The target was a TolB-like, six-bladed propeller-like protein from Cyclobacteriaceae, possibly a single domain of a longer chain. Its binding site consisted largely of loops and strands, in which hydrophobic side chains lay among charged residues and accessible backbone groups.

Target sequence: MGRSFFILVIFLMYCDSKLELQSVDFKFSYDSFSIQKSLVGKKLDLGTIYSPVDIFFDDSLLFVSSIGQNFNVTVFDTHDNYSKLAHIFKNGAGPSETYSVAKMDFLKDGSVWVHDIMATSMKRFNFSSIMDSVFVEELESAFFMNPILSAVYVNDSIFYTTTQGVFPHSRFYVYSKDGDEMRAHGSYPNFGLEIPPTVEVDVFWAKSMVHPSREKFILAYEYLDLVELFSRDGNLIKRIHGPLQFLPSFDIGERGGTPYMKRVYEKTQHAYKSLAVNEEEIFLLFANGRTNKPGDKEASIHYNHVVVLNWNGDPIRFYELDHAVASITVDWNNKILYGLDRIESEIYAFQF

Starting sequence of the 84-residue helical minibinder: MDNFEDKIELLKKMFPQMFEIFIKRAKKNKNHGGWKHLFYQQVRRVIRIFVDDDGFDYDDLEDELFDEDDFEQEMEVLEELDKE

Folding the sequences together gives this model.
């Protein structure tokens, strides 16, 4: 009796394991921020904006991307009371045209890389604003063999892309500048659960942003509050978990015999949605909420928190926005955070 | 959620162009395989990037978007490529 019970207790103790994220260098919480501040949004008067999906900022210009329009981007002059300067990137396959704009990545030389996710390509444009006119000239393009989710242009030579495929299965597909050569690189985070590759790529959905030097970059994850800093060679420098330190919660569905990630109503927690960076700081749009119930008119997820880290991954400040947004961009010179509300098609300015 | 449904309908009108680009790429790299699955993943990810503001459980909407009647000809082409 006692020997069998003792053996059972030891076995239960050794089999009682918990899922935990491996190789975390630093954890933080809301208590880690010595500065926490509420920001009050001012709604911008931009006129009618149709089907906006994202916003970007460079110099004095605010860019608003849209879907289903003749032009994919509208340009506003922030120095002239947000007057509309231009429509750019005509929808199409021609020179200086795109099918979509998922990201605009401005280089120091005045050019911009545009991620055309629907065309599985990156296009670089010469971009200039002279007086009340905007000029766009296509300089080069890269067409990827596989669909990509997010890309960063590093070391003026290569793209690190997050994978959409599983052959080969890796954290990154790394492409040459012209897109003609590809190699697999890196590993996904590990929290002790065996996940099918076709599910893992979705569970570890991450937005990427490059440091202005193009010598390092960041991933920020949507389904766990994880940030990863990478060197120019795509090597992990630091893995940071916070401010809630949760793990992904999901089910596995099947479509045509292939497993995929299913978000679970009121269980799947969301984390990082949008990023903005400069030489010193990383702004991270963060949600504290779970997947909405079908049919509810009110969202349970509110992207109204901004976590500020430095490029060493240290927590600096926290902002609470008085309005929820879907994406952010920043005017660093004037310290204005812009947030896009895609539901109402409104843009808010937050002075920080 | 009328704005969300309006964006989905706009995306549906754009997906034929996305497919034409995708198929040209698939024909150049026949040794890859799994092209039908990759196209499903691309559609899902485009939706997540452009319209998924509120973290809705869009599995019901994905079922509607992946209704094979909407993509029947496209899926047949991809199935033939996957046999090669």
């Amino acid at each position: 009796m006692g020997r069998s019970f003792f053996i059972l207790v030891i076995f239960l103790m050794y089999c009682d394991s918990k899922l935990e994220l491996q190789s975390v260098d630093f954890k933080f919480s809301y208590d880690s921020f010595s500065i926490q501040k509420s920001l009050v949004g001012k709604k911008l008067d931009l006129g009618t904006i149709y089907s906006p999906v994202d916003i970007f900022f460079d110099d004095s210009l605010l860019f608003v991307s849209s879907i289903g329009q003749n032009f994919n981007v509208t340009v506003f002059d922030t120095h002239d009371n947000y007057s509309k300067l231009a429509h750019i990137f005509k929808n199409g396959a021609g020179p200086s045209e795109t099918y979509s704009v998922a990201k605009m990545d401005f280089l120091k030389d005045g050019s911009v890389w545009v991620h055309d996710i629907m065309a599985t390509s990156m296009k670089r444009f010469n971009f200039s604003s002279i007086m009340d006119s905007v000029f766009v000239e296509e300089l080069e393009s890269a067409f990827f063999m596989n669909p990509i989710l997010s890309a960063v242009y590093v070391n003026d030579s290569i793209f690190y892309t997050t994978t959409q495929g599983v052959f080969p299965h890796s954290r990154f597909y790394v492409y040459s500048k012209d897109g003609d050569e590809m190699r697999a690189h890196g590993s996904y985070p590990n929290f002790g659960l065996e996940i099918p590759p076709t599910v893992e790529v979705d569970v570890f959905w991450a937005k990427s942003m490059v440091h202005p030097s193009r010598e390092k970059f960041i991933l920020a994850y949507e389904y766990l509050d994880l940030v990863e800093l990478f060197s120019r060679d795509g090597n992990l420098i630091k893995r940071i978990h916070g401010p809630l330190q949760f793990l992904p919660s999901f089910d596995i569905g099947e479509r045509g015999g292939t497993p995929y990630m299913k978000r679970v109503y009121e269980k799947t927690q969301h984390a990082y949605k949008s990023l903005a960076v400069n030489e010193e700081e990383i702004f991270l749009l963060f949600a504290n909420g779970r997947t909405n119930k079908p049919g509810d008119k009110e969202a349970s997820i509110h992207y109204n928190h901004v976590v500020v880290l430095n490029w060493n991954g240290d927590p600096i400040r926290f902002y609470e926005l008085d309005h929820a947004v879907a994406s952010i961009t920043v005017d660093w010179n004037n310290k204005i955070l812009y947030g896009l509300d895609r539901i109402e098609s409104e843009i808010y300015a937050f002075q920080f | 959620m009328d704005n969300f449904e309006d964006k989905i309908e706009l995306l549906k009108k754009m997906f034929p162009q996305m497919f034409e680009i995708f198929i040209k790429r698939a024909k150049k790299n026949k040794n890859h395989g799994g092209w039908k699955h990759l196209f499903y993943q691309q559609v899902r990810r485009v939706i997540r990037i452009f319209v998924d503001d509120d973290g809705f459980d869009y599995d019901d909407l994905e079922d509607e978007l992946f209704d094979e009647d909407d993509f029947e000809q496209e899926m047949e082409v991809l199935e033939e490529l996957d046999k090669e």

All structures and outcomes were computed rather than measured, with binding assessed from the interfaces of modelled complexes.

## Candidate 1: Leu10Tyr, Phe50Val

Following Leu10Tyr and Phe50Val, the binder was predicted to bind far more weakly. In the parent sequence, Leu10 in helix 1 lay against target Ile67 and Gly68, and Phe50 in helix 2 against target Val53, Ile67, Ser100 and Ile117. Valine may have been too small for this largely hydrophobic patch, but no reliable complex was obtained.

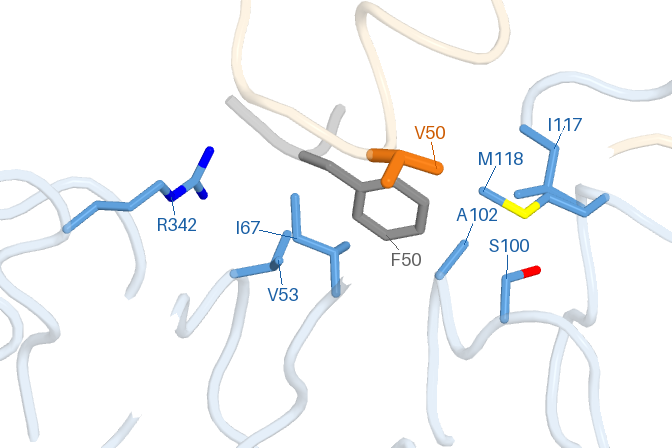
Phe50Val, with the old side chain gray, the new one orange, and target residues including Val53, Ile67 and Ile117 blue. In every panel, a dashed line is a polar contact in that particular model; the discussion ignores those that don't recur across predictions.

## Candidate 2: Gln42Met, Asp53Gln

The predicted effect of Gln42Met and Asp53Gln was to reduce binding. Methionine in helix 2 still touched target Pro147 but could not reproduce glutamine's hydrogen bond to the target Ile117 backbone, a plausible cost. Binder loop residue 53 only grazed the target in either form.

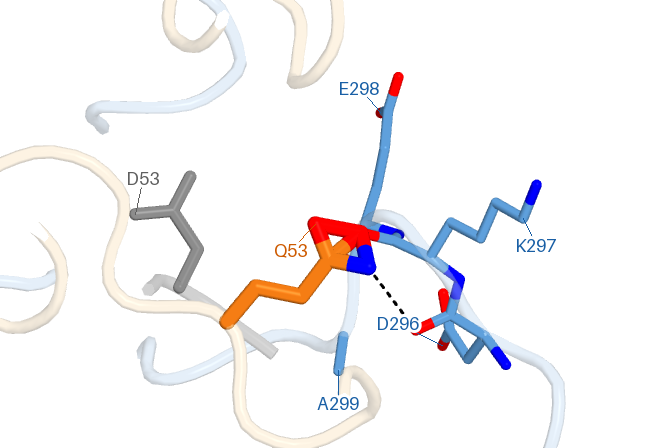
Asp53Gln near target Asp296 to Ala299, with the old binder superimposed on the new pose.

## Candidate 3: Arg25Ile, Phe50Ala, Asp53Asn

Arg25Ile, Phe50Ala and Asp53Asn greatly weakened predicted binding. The binder could not be placed with confidence. Isoleucine could not have retained the hydrogen bonds from Arg25, in helix 1, to target Thr120 and the backbone of target Ala119 and Phe144, while alanine removed the ring at position 50. Either loss may have contributed.

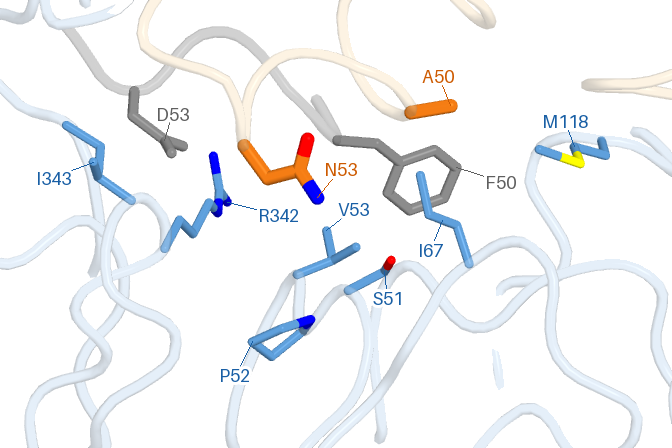
Phe50Ala and Asp53Asn with target Val53, Ile67, Met118 and Arg342.

## Candidate 4: His37Thr, Phe50Glu

Relative to the parent sequence, His37Thr and Phe50Glu made the modelled interaction far weaker. His37 in helix 2 had rested against target Thr198 and Thr258. No dependable pose emerged, although a carboxylate would probably have been costly to bury in the hydrophobic site that held binder Phe50.

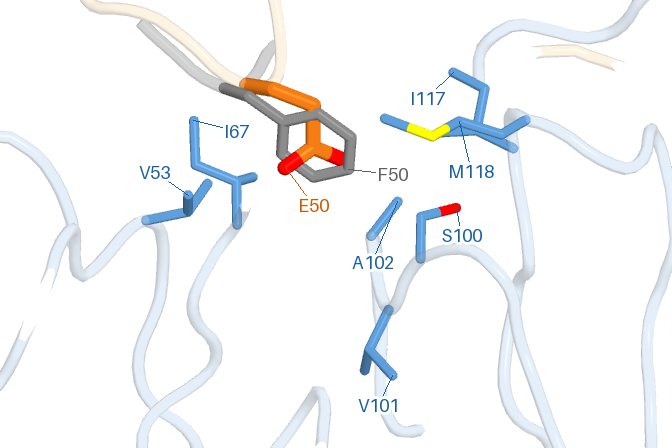
Phe50Glu among target Val53, Ile67, Ile117 and Met118.

## Candidate 5: Arg25Lys, Arg45Met, Ile49Tyr

Here Arg25Lys, Arg45Met and Ile49Tyr were examined. They enhanced predicted binding, and the candidate became the parent sequence. In helix 2, Met45 gave up arginine's salt bridge to target Asp202 and hydrogen bond to the target Gln164 backbone, but added packing against target Ile117, Pro147, Ile148 and Leu149. Tyr49 exchanged isoleucine's contacts with target Leu149 and Trp205 for Val53 and Ala102, and hydrogen-bonded to target Asp54 and the Ala102 backbone. Lys25 preserved bonds to target Thr120 and the Phe144 backbone.

A flexible nonpolar chain plausibly suited the surroundings of position 45, while tyrosine's hydroxyl reached polar partners unavailable to isoleucine. The individual contributions were not isolated.

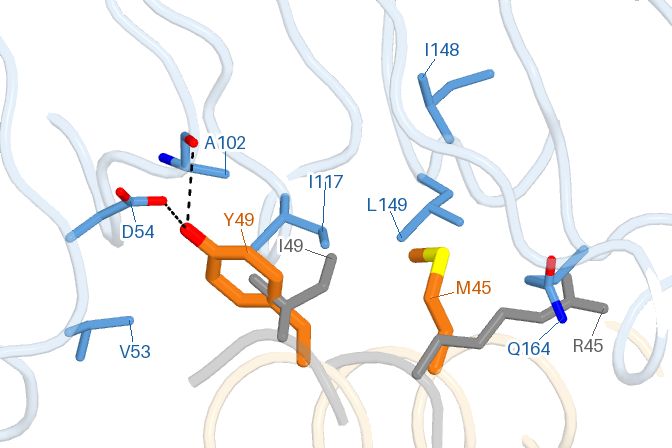
Arg45Met and Ile49Tyr with target Asp54, Ala102, Ile117, Ile148 and Leu149.

## Candidate 6: Leu10Arg, Leu38Val, Tyr49Arg

With the new parent as the baseline, Leu10Arg, Leu38Val and Tyr49Arg lowered predicted affinity. Arg49 formed a salt bridge with target Asp54 but approached target Lys207 and Arg342, whose positive charges may have offset it. Arg10 lost leucine's contact with target Ile67, and Val38 lost an already marginal contact. The pose also shifted, complicating attribution.

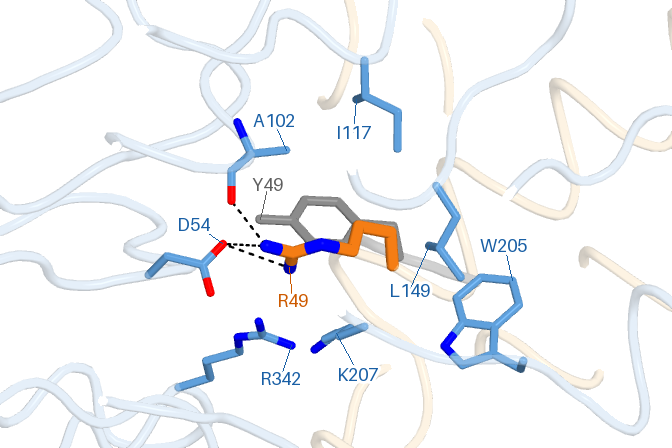
Tyr49Arg with target Asp54, Trp205, Lys207 and Arg342.

## Candidate 7: Gly33Ser, Tyr58Thr

After Gly33Ser and Tyr58Thr, the binder was predicted to bind about as strongly as before, and the parent was retained. Loop residue 33 made no lasting target contact in either form. In helix 3, threonine replaced tyrosine's packing against target Arg263 with a hydrogen bond, apparently an even exchange.

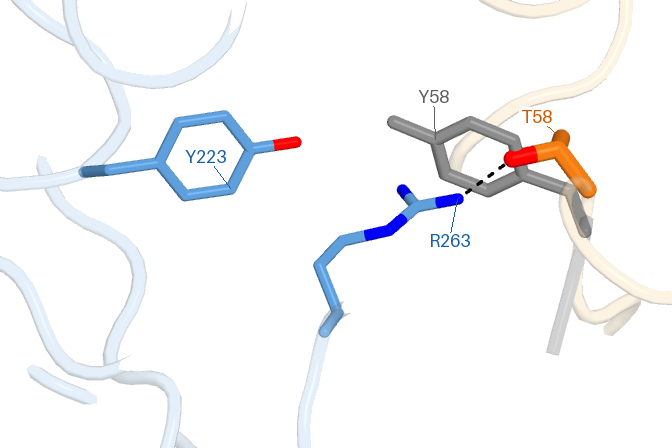
Tyr58Thr beside target Tyr223 and Arg263.

## Candidate 8: Gly33Ser, Gln42His

In essence, Gly33Ser and Gln42His left computed binding about as it was, and neither was adopted. The parent's Gln42 hydrogen-bonded to the backbone of target Ile117 and Met118. Histidine kept the Met118 bond and lay against target Met118 and Pro147, suggesting that another polar side chain could serve here.

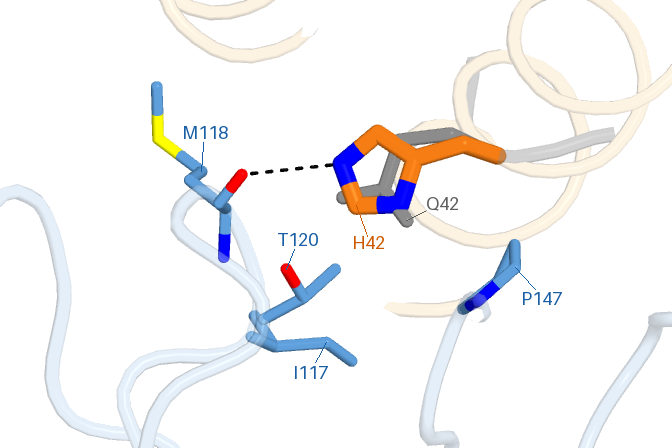
Gln42His with target Ile117, Met118, Thr120 and Pro147.

## Candidate 9: Met18Ile, Asp54Thr

Met18Ile and Asp54Thr improved predicted binding, and both were carried forward. Ile18 in helix 1 contacted target Met118, as methionine had. The binder's loop residue Asp54 had only brushed the target, whereas threonine settled against target Arg342. Elsewhere, binder Gln41 gained a hydrogen bond to the target Gln164 backbone, although binder Phe50 lost contacts with target Ile117 and Arg342. The benefit may have come from small, distributed adjustments, and could not be assigned to either substitution.

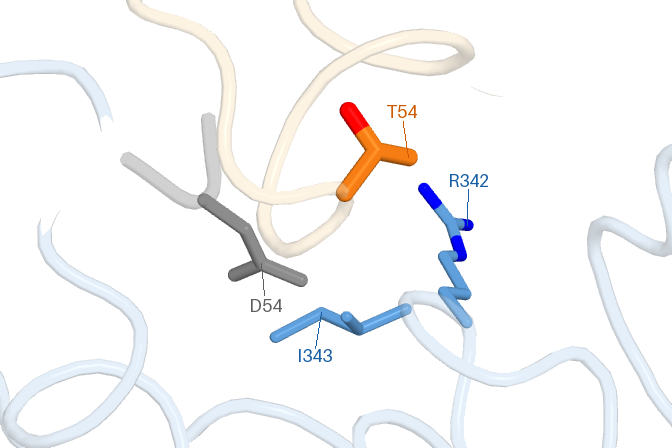
Asp54Thr beside target Arg342 and Ile343, with the old binder superimposed on the new pose.

## Candidate 10: Gln42Phe, Asp59Ser

Compared with the updated parent, Gln42Phe and Asp59Ser made the predicted interaction much weaker. Phenylalanine contacted target Met118, Thr120 and Pro147 but forfeited glutamine's hydrogen bonds to the target backbone. As with methionine, packing seemed a poor replacement for those bonds. Ser59 in helix 3 lost only faint contacts with target Tyr260 and Lys262, though a contribution could not be excluded.

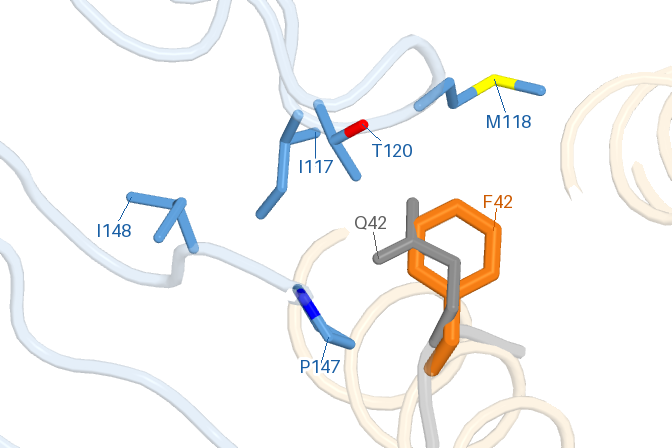
Gln42Phe with target Ile117, Met118, Thr120 and Pro147.

## Candidate 11: Met1Lys, Gln41Glu, Gln42His

This candidate combined Met1Lys, Gln41Glu and Gln42His. Predicted binding was diminished. Lys1 gained a salt bridge to target Glu344, and His42 maintained the backbone bonds. Glu41 in helix 2, however, lost the bond to target Gln164 and placed a negative charge near target Asp202. Since His42 had been tolerated earlier, Glu41 was the likeliest cause.

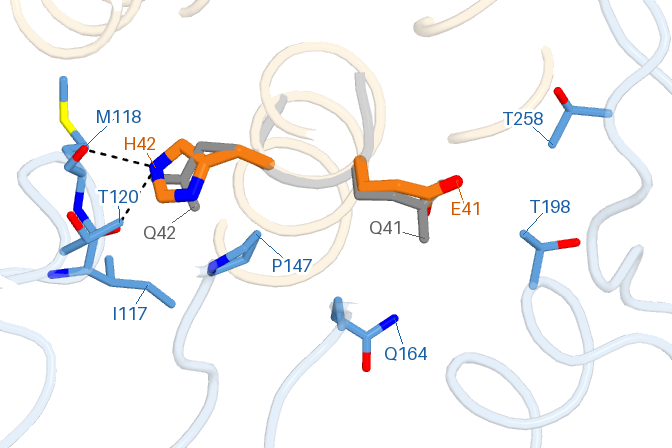
Gln42His and Gln41Glu with target Ile117, Met118, Pro147 and Gln164.

## Candidate 12: Gln41Glu, Phe56Ile

Against the parent baseline, Gln41Glu and Phe56Ile lowered expected affinity. Glu41 again traded its hydrogen bond for proximity to target Asp202, supporting repulsion as an explanation. The backbone of loop residue Ile56 gained a hydrogen bond to target Arg263, but binder Asp57 lost its salt bridge there, as it had in the preceding candidate.

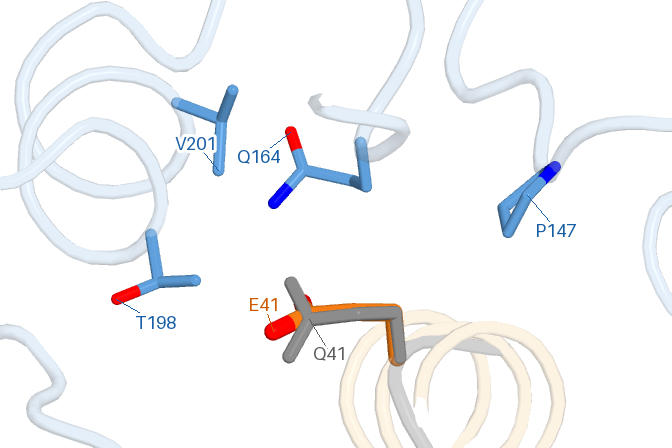
Gln41Glu near target Pro147, Gln164, Thr198 and Val201.

## Candidate 13: Met14Val, Arg44Ala

Following Met14Val and Arg44Ala, the binder was expected to bind more weakly. Valine in helix 1 preserved contact with target Met118, whereas alanine in helix 2 abolished the salt bridge to target Asp202. Loss of this charge pairing was a plausible cause, although the shorter side chain at position 14 may also have mattered.

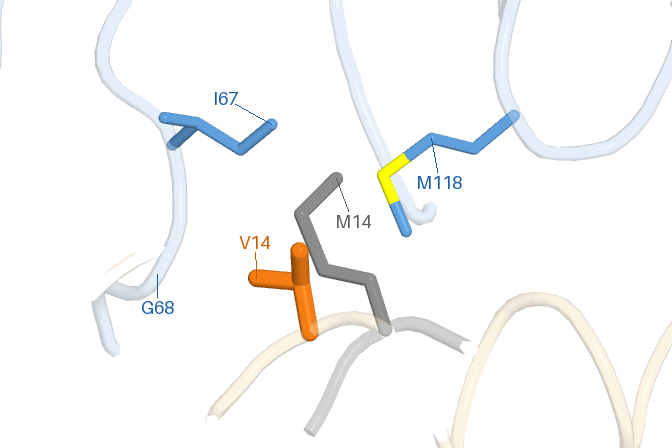
Met14Val with target Ile67, Gly68 and Met118.

## Candidate 14: His37Met, Arg48Gln, Tyr58Thr

The net effect of His37Met, Arg48Gln and Tyr58Thr was to leave predicted binding roughly unchanged, so the parent was kept. Met37 retained contact with target Phe167 and exchanged target Val166 for Thr258. Gln48 in helix 2 reproduced arginine's packing against target Trp205 and hydrogen bond to target Tyr223, suggesting that its charge was dispensable. Thr58 only skimmed target Arg263.

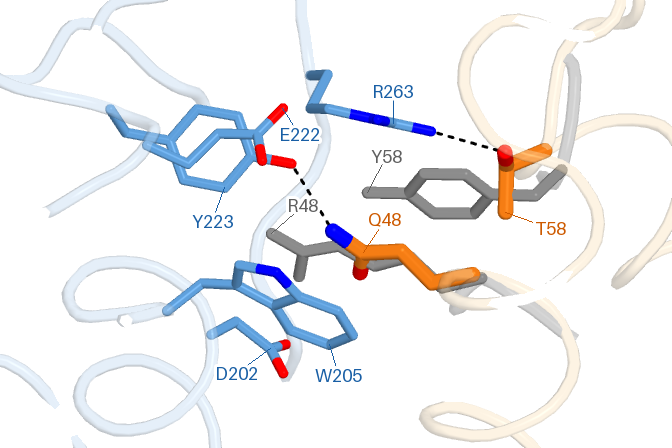
Arg48Gln and Tyr58Thr with target Trp205, Tyr223 and Arg263.

## Candidate 15: Arg48Gln, Asp53Gly, Glu62Ile

Arg48Gln, Asp53Gly and Glu62Ile weakened modelled binding. In this parent, Asp53 formed a salt bridge with target Lys273 and lay against target Tyr303 and Ala326; glycine left only glancing contacts and may have loosened the loop. Because Gln48 had been tolerated and Glu62 in helix 3 scarcely reached target Arg255, Asp53Gly was the most probable cause.

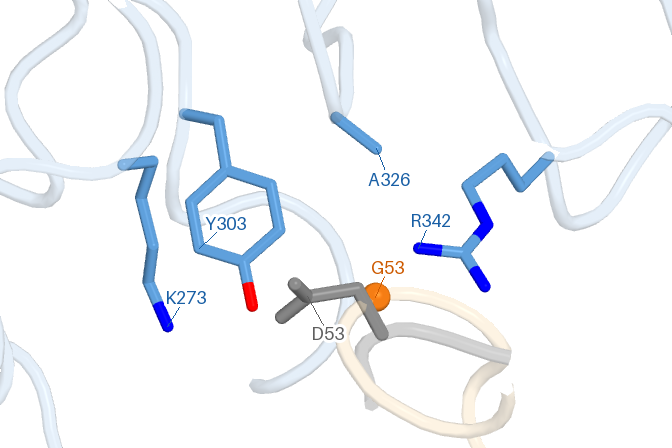
Asp53Gly with target Lys273, Tyr303, Ala326 and Arg342.

## Candidate 16: Ile18Arg, Phe50Trp, Tyr58Lys

Relative to the parent sequence, Ile18Arg, Phe50Trp and Tyr58Lys made the computed interaction far weaker. Without a trustworthy pose, explanations remained conjectural. Tryptophan may have been too bulky for the space beside target Val53, Ile67 and Met118. The other substitutions introduced positive charges where the parent had touched the target's nonpolar Met118 and cationic Arg263.

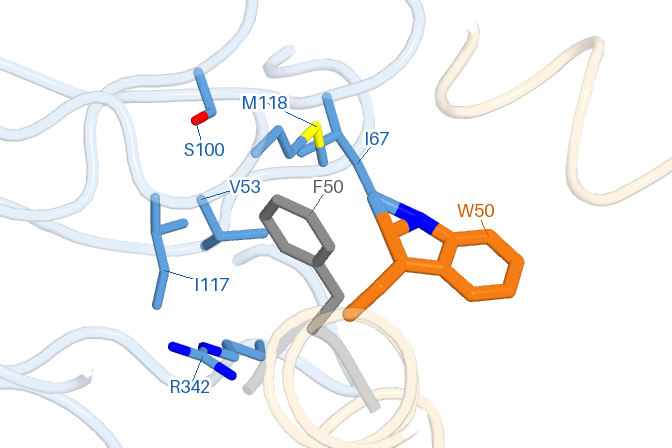
Phe50Trp among target Val53, Ile67, Ile117 and Met118.

## The resulting design

The best design overall was candidate 9, which carried Met18Ile, Arg25Lys, Arg45Met, Ile49Tyr and Asp54Thr. It was predicted to bind far better than the starting design, with a confidently modelled interface.

Final sequence: MDNFEDKIELLKKMFPQIFEIFIKKAKKNKNHGGWKHLFYQQVRMVIRYFVDDTGFDYDDLEDELFDEDDFEQEMEVLEELDKE

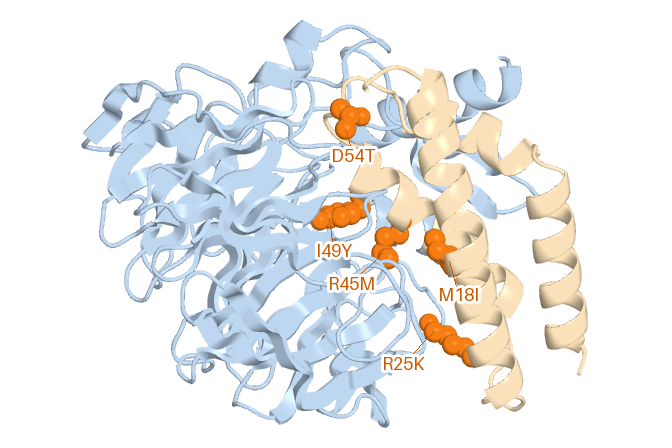
The final complex, with the target pale blue, the binder pale orange and side chains differing from the start as orange spheres.

Although substitutions were always assessed in combination, the predictions favored an interface centred on binder helix 2. Its core comprised flexible, nonpolar methionine at 45, tyrosine at 49 reaching target Asp54, and phenylalanine at 50. Around these, they favored neutral glutamine at 41, a hydrogen-bonding glutamine or histidine at 42, and arginine at 44 facing target Asp202. Support came from nonpolar binder residues 10, 14 and 18, a hydrogen-bond donor at 25, aspartate at 53 and threonine at 54, while positions 33, 37, 48 and 58 tolerated some change. The predictions disfavored nonpolar residues at 42, negative charge at 41, positive charge at 49, removal of the salt bridges at 44 and 53, and every design in which Phe50 was replaced.